# Antibody substitutions against a halobacterial ubiquitin-like protein

Target, a ubiquitin-like domain-containing protein from Halobacteria: MAQIVTVDGQEIPIEEDTTAAELKEQASLDENAVLTYRGENGFESLNDDDIVAEHVDSETQLTPQPLADDNVFGGQ

Starting Fv, numbered sequentially along each chain (H: heavy, L: light; target residues take no prefix): VH: EVQLVESGGGLIQPGGSLRLSCAASGLTFSDYWMSWVRQAPGKGLEWVSVIANSGWTNYADSVKGRFTISRDNSKNTLYLQMNSLRAEDTAVYYCARLLNYLDSWGQGTLVTVSS VL: DIQMTQSPSSLSASVGDRVTITCQASQDIDDELNWYQQKPGKAPKLLIYDADNLHTGVPSRFSGSGSGTDFTFTISSLQPEDIATYYCQQGLIPSATFGQGTRLEIK

Structure prediction before any mutation:
């Protein structure tokens, strides 16, 4: 076990190569959710292929957000 | 030295549409998250929408399905397309840069929705 | 969504008074609460970020405290130029919800 991260208040163990897509699956989140966190210079978001451990530490809280497509009703 | 200037406000009838613009200068616009915040006359601040530098967006429940936030990084401009306007959308609309907080604000543009 | 409840809605105080405004979040937001000042006819201005950090150029008579759900904003010695409406705003997530505001007047 390389690290524990917090997703919406829930602690989840991850490996050093765990992607954001894999973390969403481990946390039972919608695959279309966007993980966000407070970064050094403002809010940040993770792409599905980002390696989570390269972006956050154990003190960082990740928050799931709705899909980046702003047309919830228009189906884009 | 960040400057944000809103435009496109005016008087419109219920059910109408308006597009607001926010021209940004003094920053590398494409690096930043941007937000719209509105204020009805004599009322408090109400968050409306946010757009990430990546293009991710979110909306207040009161405007979902009617408003669309967008950006054109080549023009350093933020937009708010407002459709199906209602009287309760009457407000001064501010654009603001979102760091971990809203650090730079425009002066606002007034939208009045009235019969 | 995270709701912010601010009190009082208005208050009147004399120059030199200590003024206290409170803000309550509907859920734990750690220390991620910001305070803004809005003078009549002007855009809001950031005063305090992350509960207790003064933004650059903000006078030291302004302060903030709290964590979790309960937060306090204080003006230690009220000045005439502090006539404004004050807002708290949660900074935990990008949907930047605000308290209802507190209108401050000088007697």
């Amino acid at each position: 076990m390389a690290q524990i991260v917090t997703v919406d208040g829930q602690e989840i163990p991850i490996e050093e190569d765990t992607t954001a897509a894999e973390l969403k699956e481990q946390a039972s989140l919608d695959e279309n959710a966007v993980l966000t966190y407070r970064g050094e210079n403002g809010f940040e978001s993770l792409n599905d292929d980002d390696i989570v451990a390269e972006h956050v530490d154990s003190e960082t809280q990740l928050t799931p957000q709705p899909l980046a497509d702003d047309n919830v009703f228009g189906g884009q | 030295e960040v400057q944000l200037v809103e435009s496109g406000g005016g008087l419109i009838q219920p059910g109408g549409s308006l597009r607001l613009s926010c021209a940004a200068s003094g920053l590398t616009f494409s690096d930043y998250w941007m937000s719209w915040v509105r204020q009805a006359p004599g009322k408090g601040l109400e968050w409306v929408s946010v757009i990430a530098n990546s293009g991710w967006t979110n909306y207040a429940d009161s405007v979902k399905g009617r408003f669309t936030i967008s950006r054109d990084n080549s023009k350093n401009t933020l937009y708010l397309q407002m459709n199906s306007l209602r009287a309760e959308d009457t407000a001064v609309y501010y654009c603001a840069r979102l760091l971990n907080y809203l650090d730079s604000w425009g002066q606002g543009t007034l939208v009045t929705v009235s019969s | 969504d995270i709701q912010m409840t601010q009190s009082p809605s208005s208050l009147s105080a004399s120059v030199g008074d200590r003024v206290t405004i409170t803000c309550q979040a509907s859920q734990d937001i750690d220390d991620e609460l910001n305070w803004y000042q809005q003078k009549p006819g002007k855009a809001p201005k950031l005063l305090i970020y992350d509960a207790d950090n003064l933004h650059t150029g903000v006078p030291s008579r302004f302060s903030g405290s709290g964590s979790g759900t309960d937060f306090t904003f204080t003006i230690s010695s009220l000045q005439p130029e502090d006539i404004a409406t004050y807002y708290c705003q949660q900074g935990l997530i990008p949907s930047a919800t605000f308290g209802q505001g507190t209108r401050l007047e000088i007697k």

All structures and outcomes here are model predictions rather than experimental results.

## The loops around Phe43

H:Trp33 packs on Phe43, Glu44 and Ser45 and hydrogen-bonds to the Phe43 backbone, H:Leu99 grazes Asn41 to Phe43, and L:Ile93 rests on Thr63. Should H:Trp33Phe with H:Leu99Tyr and L:Ile93Met be considered a gain-of-binding variant?

Prediction: Yes, it gains binding in the model and becomes the reference, the design to beat. H:Phe33 trades the hydrogen bond for contact with Thr36, while L:Met93 only brushes Phe43 and Gln65. H:Tyr99 packs on Asn41 and Gly42 and forms a backbone hydrogen bond with Phe43. This variant alone cannot apportion the credit.

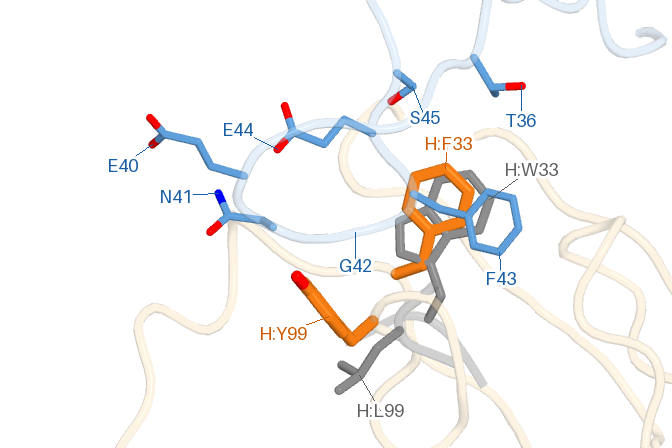
H:Trp33Phe and H:Leu99Tyr beside Thr36 and Glu40 to Ser45, with old side chains gray, new ones orange and target residues blue. Only one of the repeated predictions is pictured each time, with dashes for its possible hydrogen bonds; only those that persist from model to model count as bonds in the text.

H:Tyr99, in CDR-H3, covers Asn41 and Gly42. How would binding shift if the binder took on H:Tyr99Leu?

Prediction: It would likely weaken greatly. Leucine hardly reaches the loop, the backbone bond to Phe43 disappears, and H:Tyr32 leaves Asn41. A flat ring probably suits the exposed backbone at Gly42, which has no side chain.

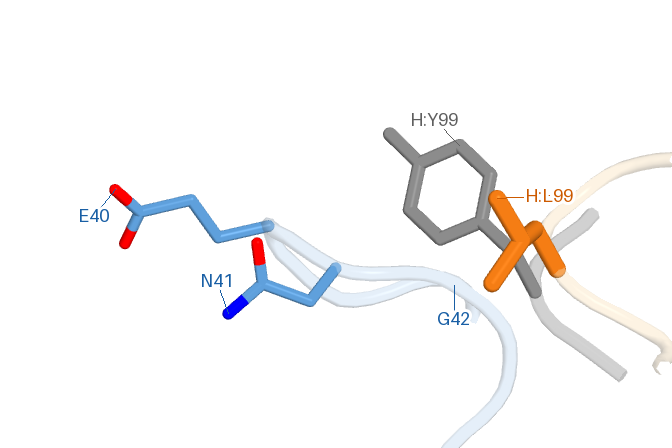
H:Tyr99Leu beside Glu40, Asn41 and Gly42.

L:Met93, in CDR-L3, skims Phe43 and Gln65. Compared with the reference, does the L:Met93Leu version have improved binding?

Prediction: No, computed binding is on a par, so methionine stays. Leucine just brushes Phe43, suggesting that neither side chain contributes much in this pose.

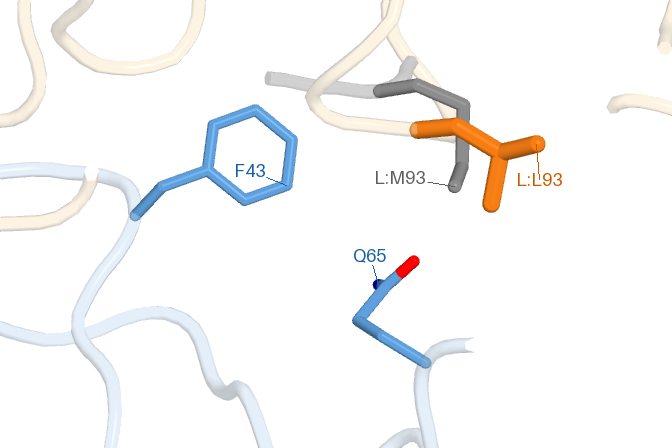
L:Met93Leu near Phe43 and Gln65.

H:Tyr99 lies on Asn41 and Gly42, and L:Pro94 on Phe43. Say whether H:Tyr99Phe with L:Pro94Val raises binding.

Prediction: It does in the model, and this variant becomes the reference. H:Phe99 keeps tyrosine's contacts, so the hydroxyl appears dispensable. L:Val94 packs on Phe43 and Gln65 and forms a backbone hydrogen bond to Gln65, plausibly because it has the amide hydrogen that proline lacks. The pose shifts, bringing H:Asp31 onto Asn41 and L:Asp50 into a salt bridge with Arg38. Neither substitution is tested alone.

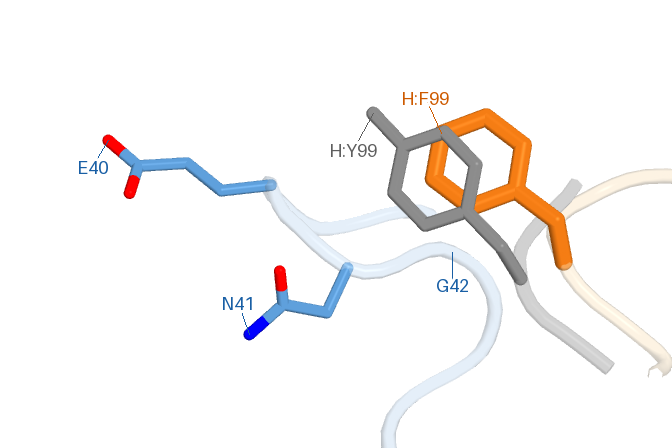
H:Tyr99Phe beside Glu40, Asn41 and Gly42.

## Around Arg38 and Asn41

H:Tyr32 packs on Asn41, H:Ser54 hydrogen-bonds to Ser45, and L:Leu92 rests on Thr63. Should H:Tyr32Lys with H:Ser54Ala and L:Leu92Phe count as a gain-of-binding variant?

Prediction: No, it loses binding in the model. H:Lys32 hydrogen-bonds to the Asn41 backbone, but H:Ala54 has no hydroxyl for Ser45 and L:Phe92 makes only glancing contacts. The backbone bond between H:Phe99 and Phe43 also goes. Any of the three substitutions could be responsible.

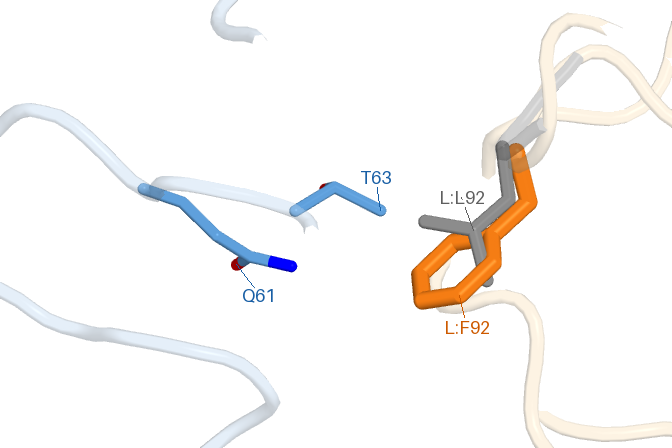
L:Leu92Phe near Gln61 and Thr63.

L:Gly91 hydrogen-bonds to Arg38 through its backbone. How would binding shift with L:Gly91His?

Prediction: It would likely weaken sharply. Histidine keeps that bond and adds another, but Arg38 loses its salt bridge with L:Asp50 and its packing with L:Glu32 and H:Asn100. The added bulk probably disturbs the arginine's acidic surroundings.

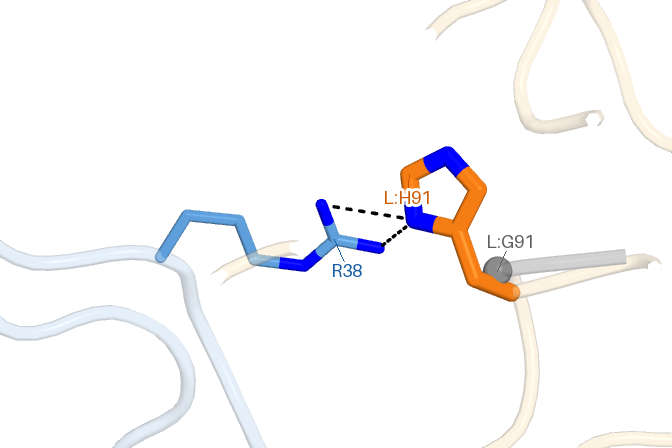
L:Gly91His beside Arg38.

H:Tyr32, in CDR-H1, lies against Asn41. Does the H:Tyr32Leu version improve on the reference?

Prediction: No, computed binding declines. Leucine scarcely meets Asn41, and H:Asp31 loses its contact there too. The asparagine's planar amide may pack better against a ring.

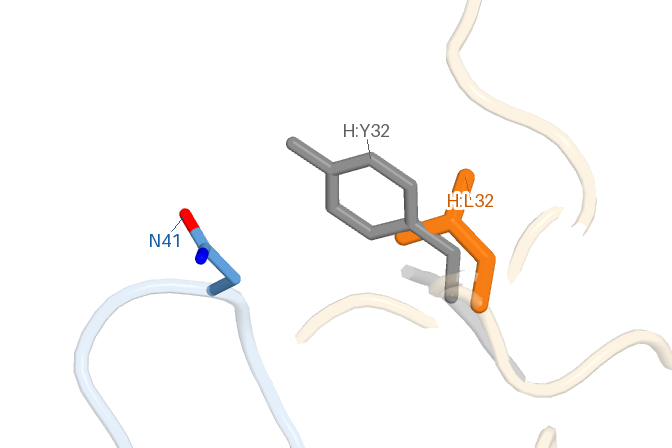
H:Tyr32Leu beside Asn41.

H:Tyr32 and H:Phe99 both contact Asn41, and the latter also covers Gly42. Say whether H:Tyr32Trp with H:Phe99Trp raises binding.

Prediction: It doesn't; it lowers modelled binding. Both tryptophans reach Asn41, and H:Trp99 hydrogen-bonds to the Glu40 backbone, but the bond to Phe43 is lost, along with some packing on Arg38. Two larger rings may crowd this loop, though their separate effects are unknown.

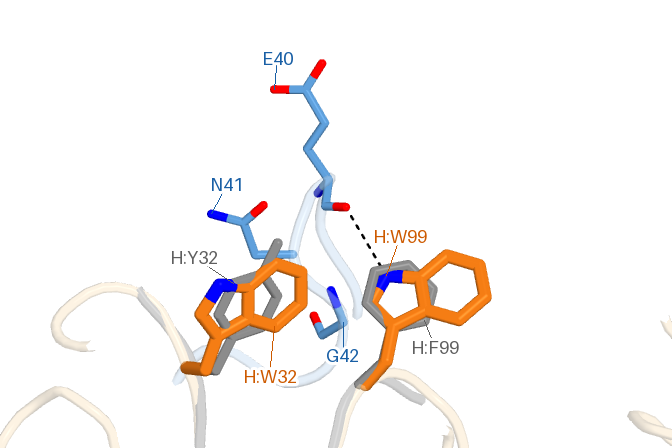
H:Phe99Trp and H:Tyr32Trp beside Glu40, Asn41 and Gly42.

H:Phe99 covers Asn41 and Gly42, L:Met93 packs on Gln65, and L:Val94 contacts Phe43 and Gln65. Is H:Phe99Leu with L:Met93Leu and L:Val94Pro a gain-of-binding variant?

Prediction: No, it loses much of its computed binding. The pose shifts, both leucines make only faint contact, and proline keeps just Phe43. The backbone bonds to Phe43 and Gln65 vanish. The earlier single substitutions make H:Leu99 a likelier cause than L:Leu93, with proline's share unresolved.

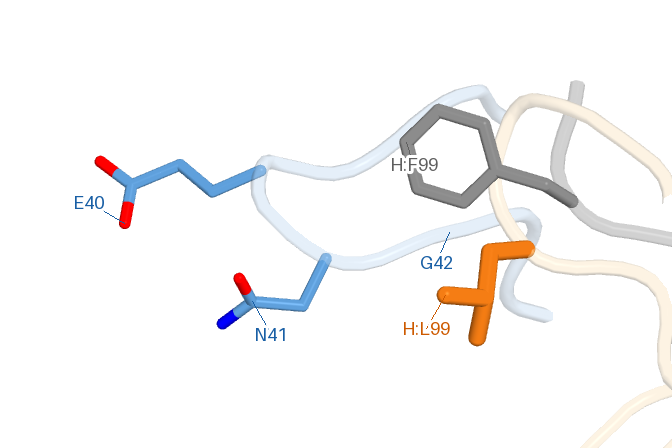
H:Phe99Leu beside Glu40, Asn41 and Gly42.

The H:Tyr32 ring packs on Asn41. How would binding shift if the binder took on H:Tyr32Asn?

Prediction: It would likely weaken. Asparagine hydrogen-bonds to the Asn41 backbone, but the ring's packing is gone and H:Asp31 loses contact. A polar bond seems a poor replacement for tyrosine's broad surface.

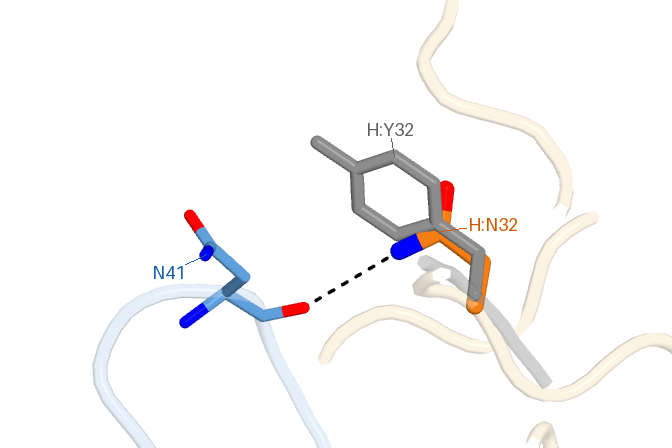
H:Tyr32Asn beside Asn41.

## CDR-H2 and the Gln65 to Asp69 stretch

H:Trp56, in CDR-H2, packs on Val34 and Gln65. Compared with the reference, does the H:Trp56Tyr version have improved binding?

Prediction: Yes, computed binding improves, and this becomes the reference. In a shifted pose, tyrosine packs on Val34, Ser45, Leu67, Ala68 and Asp69 and hydrogen-bonds to Asn47. H:Thr57, H:Asn58 and H:Asn100 gain hydrogen bonds to the backbones of Ala68, Pro66 and Phe43, respectively. The slimmer, polar-tipped ring probably lets CDR-H2 settle closer.

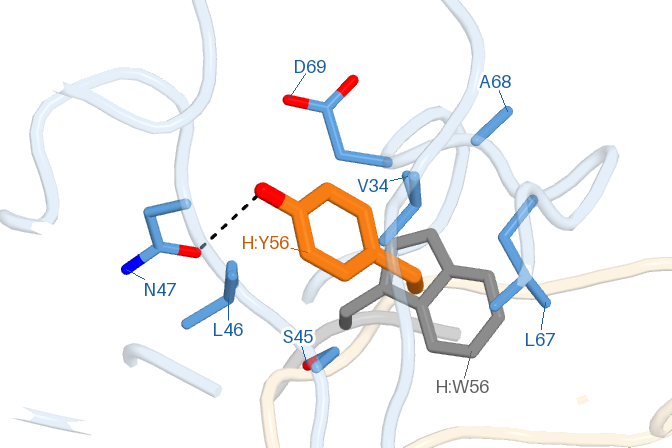
H:Trp56Tyr among Val34, Ser45 to Asn47, and Leu67 to Asp69.

L:Val94 now packs on Phe43, Gln65 and Leu67, with a backbone bond to Gln65. Say whether L:Val94Met raises binding.

Prediction: It doesn't; it lowers modelled binding steeply. Methionine keeps only the Gln65 packing, and H:Tyr56 loses Ser45, Asn47 and Ala68. A compact, branched side chain apparently fits here better than a long, flexible one.

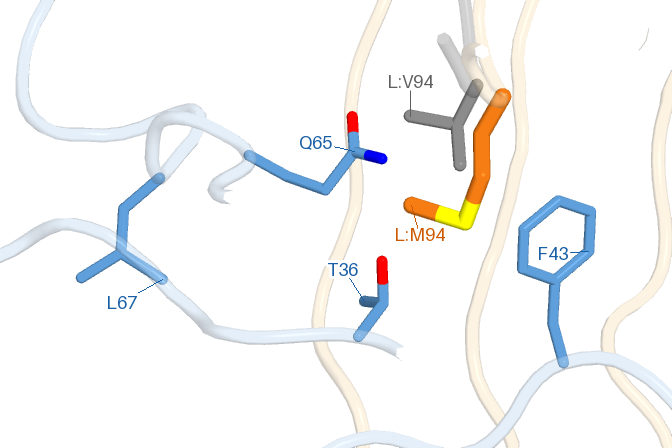
L:Val94Met near Thr36, Phe43, Gln65 and Leu67.

## The Asn41 to Ser45 segment

H:Phe33 packs on Phe43 and Glu44, and H:Phe99 on Asn41 and Gly42. Should H:Phe33Trp with H:Phe99Tyr be considered a gain-of-binding variant?

Prediction: No, computed binding falls far. H:Trp33 adds Thr36, Ser45 and a hydrogen bond to the Phe43 backbone, and H:Tyr99 keeps the existing contacts. However, H:Tyr56 loses Ser45, Asn47 and Leu67. The larger ring at H:33 may displace it, though neither substitution is isolated.

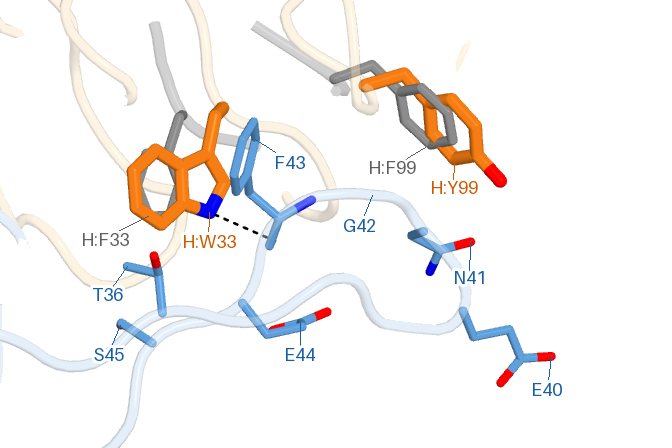
H:Phe33Trp and H:Phe99Tyr beside Thr36 and Glu40 to Ser45.

H:Phe99 and L:Val94 pack on the target and make backbone bonds to Phe43 and Gln65, respectively. How would binding shift with H:Phe99Leu and L:Val94Pro?

Prediction: It would likely weaken greatly. Both bonds go as the pose shifts, and H:Asp31 and H:Tyr32 leave Asn41. Even with H:Tyr56 present, the binder appears to depend on one or both of the replaced residues.

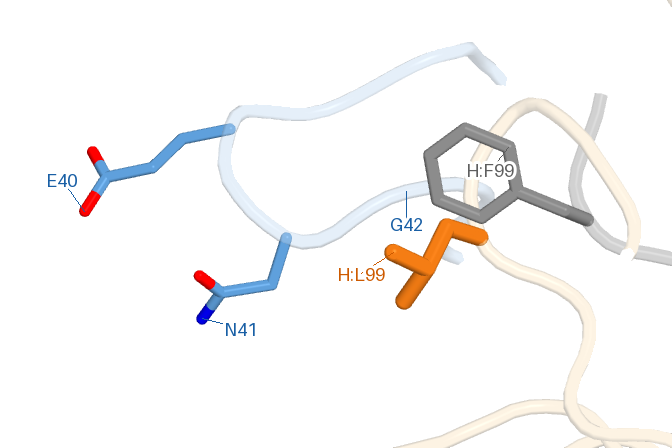
H:Phe99Leu near Glu40, Asn41 and Gly42.

H:Phe99 combines packing on Asn41 and Gly42 with a backbone bond to Phe43. Does the H:Phe99Val version improve on the reference?

Prediction: No, computed binding declines sharply. Valine keeps the backbone bond but loses the packing, and H:Asp31 leaves Asn41. The bond alone seems insufficient without a ring covering the loop.

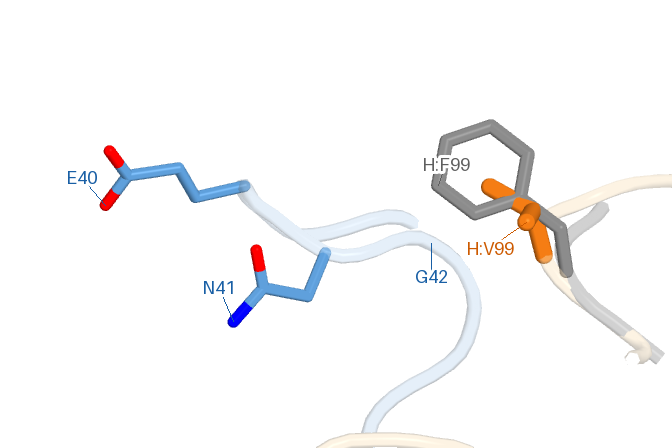
H:Phe99Val beside Glu40, Asn41 and Gly42.

H:Phe33 rests on Phe43 and Glu44, while H:Tyr59 has no lasting target contact. Say whether H:Phe33Glu with H:Tyr59His raises binding.

Prediction: It doesn't; it lowers modelled binding substantially. H:Glu33 packs on Gly42 and Phe43 and hydrogen-bonds to the Phe43 backbone, while H:His59 and H:Lys64 engage Asp69. Yet the pose shifts and H:Tyr56 loses Ser45, Asn47 and Leu67. A carboxylate near Glu44 on this acidic target may be unfavorable, but the pair leaves the cause uncertain.

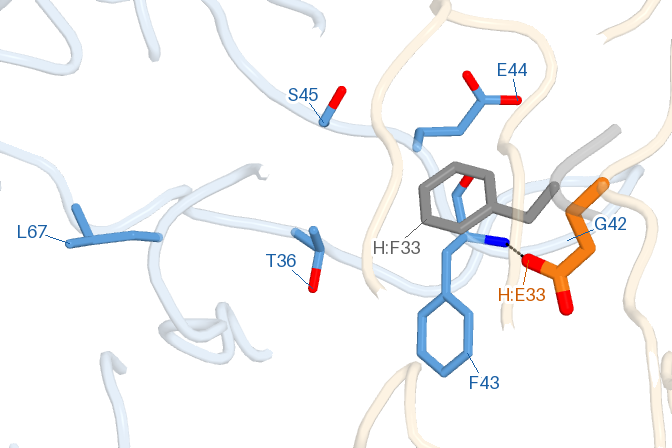
H:Phe33Glu near Thr36, Gly42 to Ser45, and Leu67.

## The interface as a whole

The best design carries H:Trp33Phe, H:Trp56Tyr, H:Leu99Phe, L:Ile93Met and L:Pro94Val. It has a confidently modelled interface and is predicted to bind far better than the start.

Its sequence: VH: EVQLVESGGGLIQPGGSLRLSCAASGLTFSDYFMSWVRQAPGKGLEWVSVIANSGYTNYADSVKGRFTISRDNSKNTLYLQMNSLRAEDTAVYYCARLFNYLDSWGQGTLVTVSS VL: DIQMTQSPSSLSASVGDRVTITCQASQDIDDELNWYQQKPGKAPKLLIYDADNLHTGVPSRFSGSGSGTDFTFTISSLQPEDIATYYCQQGLMVSATFGQGTRLEIK

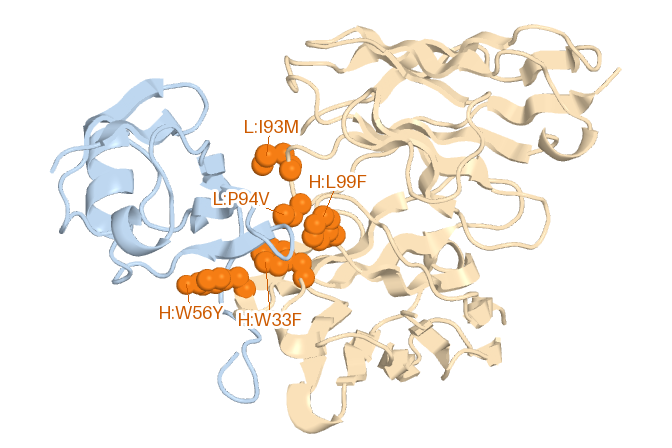
The final complex, with the target pale blue, the binder pale orange and side chains that differ from the start as orange spheres.

The predictions favor single aromatic rings on the target's Asn41 to Glu44 segment: phenylalanine at H:99 over Asn41 and Gly42, tyrosine at H:32 against Asn41 and, less certainly, phenylalanine at H:33 on Phe43. They favor tyrosine at H:56, bridging Val34, Asn47 and Leu67 to Asp69, and compact valine at L:94 among Phe43, Gln65 and Leu67. Glycine at L:91 appears to leave room for Arg38 to pair with L:Glu32 and L:Asp50.

The predictions argue against aliphatic residues at H:99, leucine or asparagine at H:32, histidine at L:91 and methionine at L:94. Tryptophan at H:32, H:33 or H:99, glutamate at H:33 and proline at L:94 are suspect, although tested only alongside other substitutions. A new hydrogen bond is generally not favored when it costs the surrounding packing or a salt bridge to Arg38.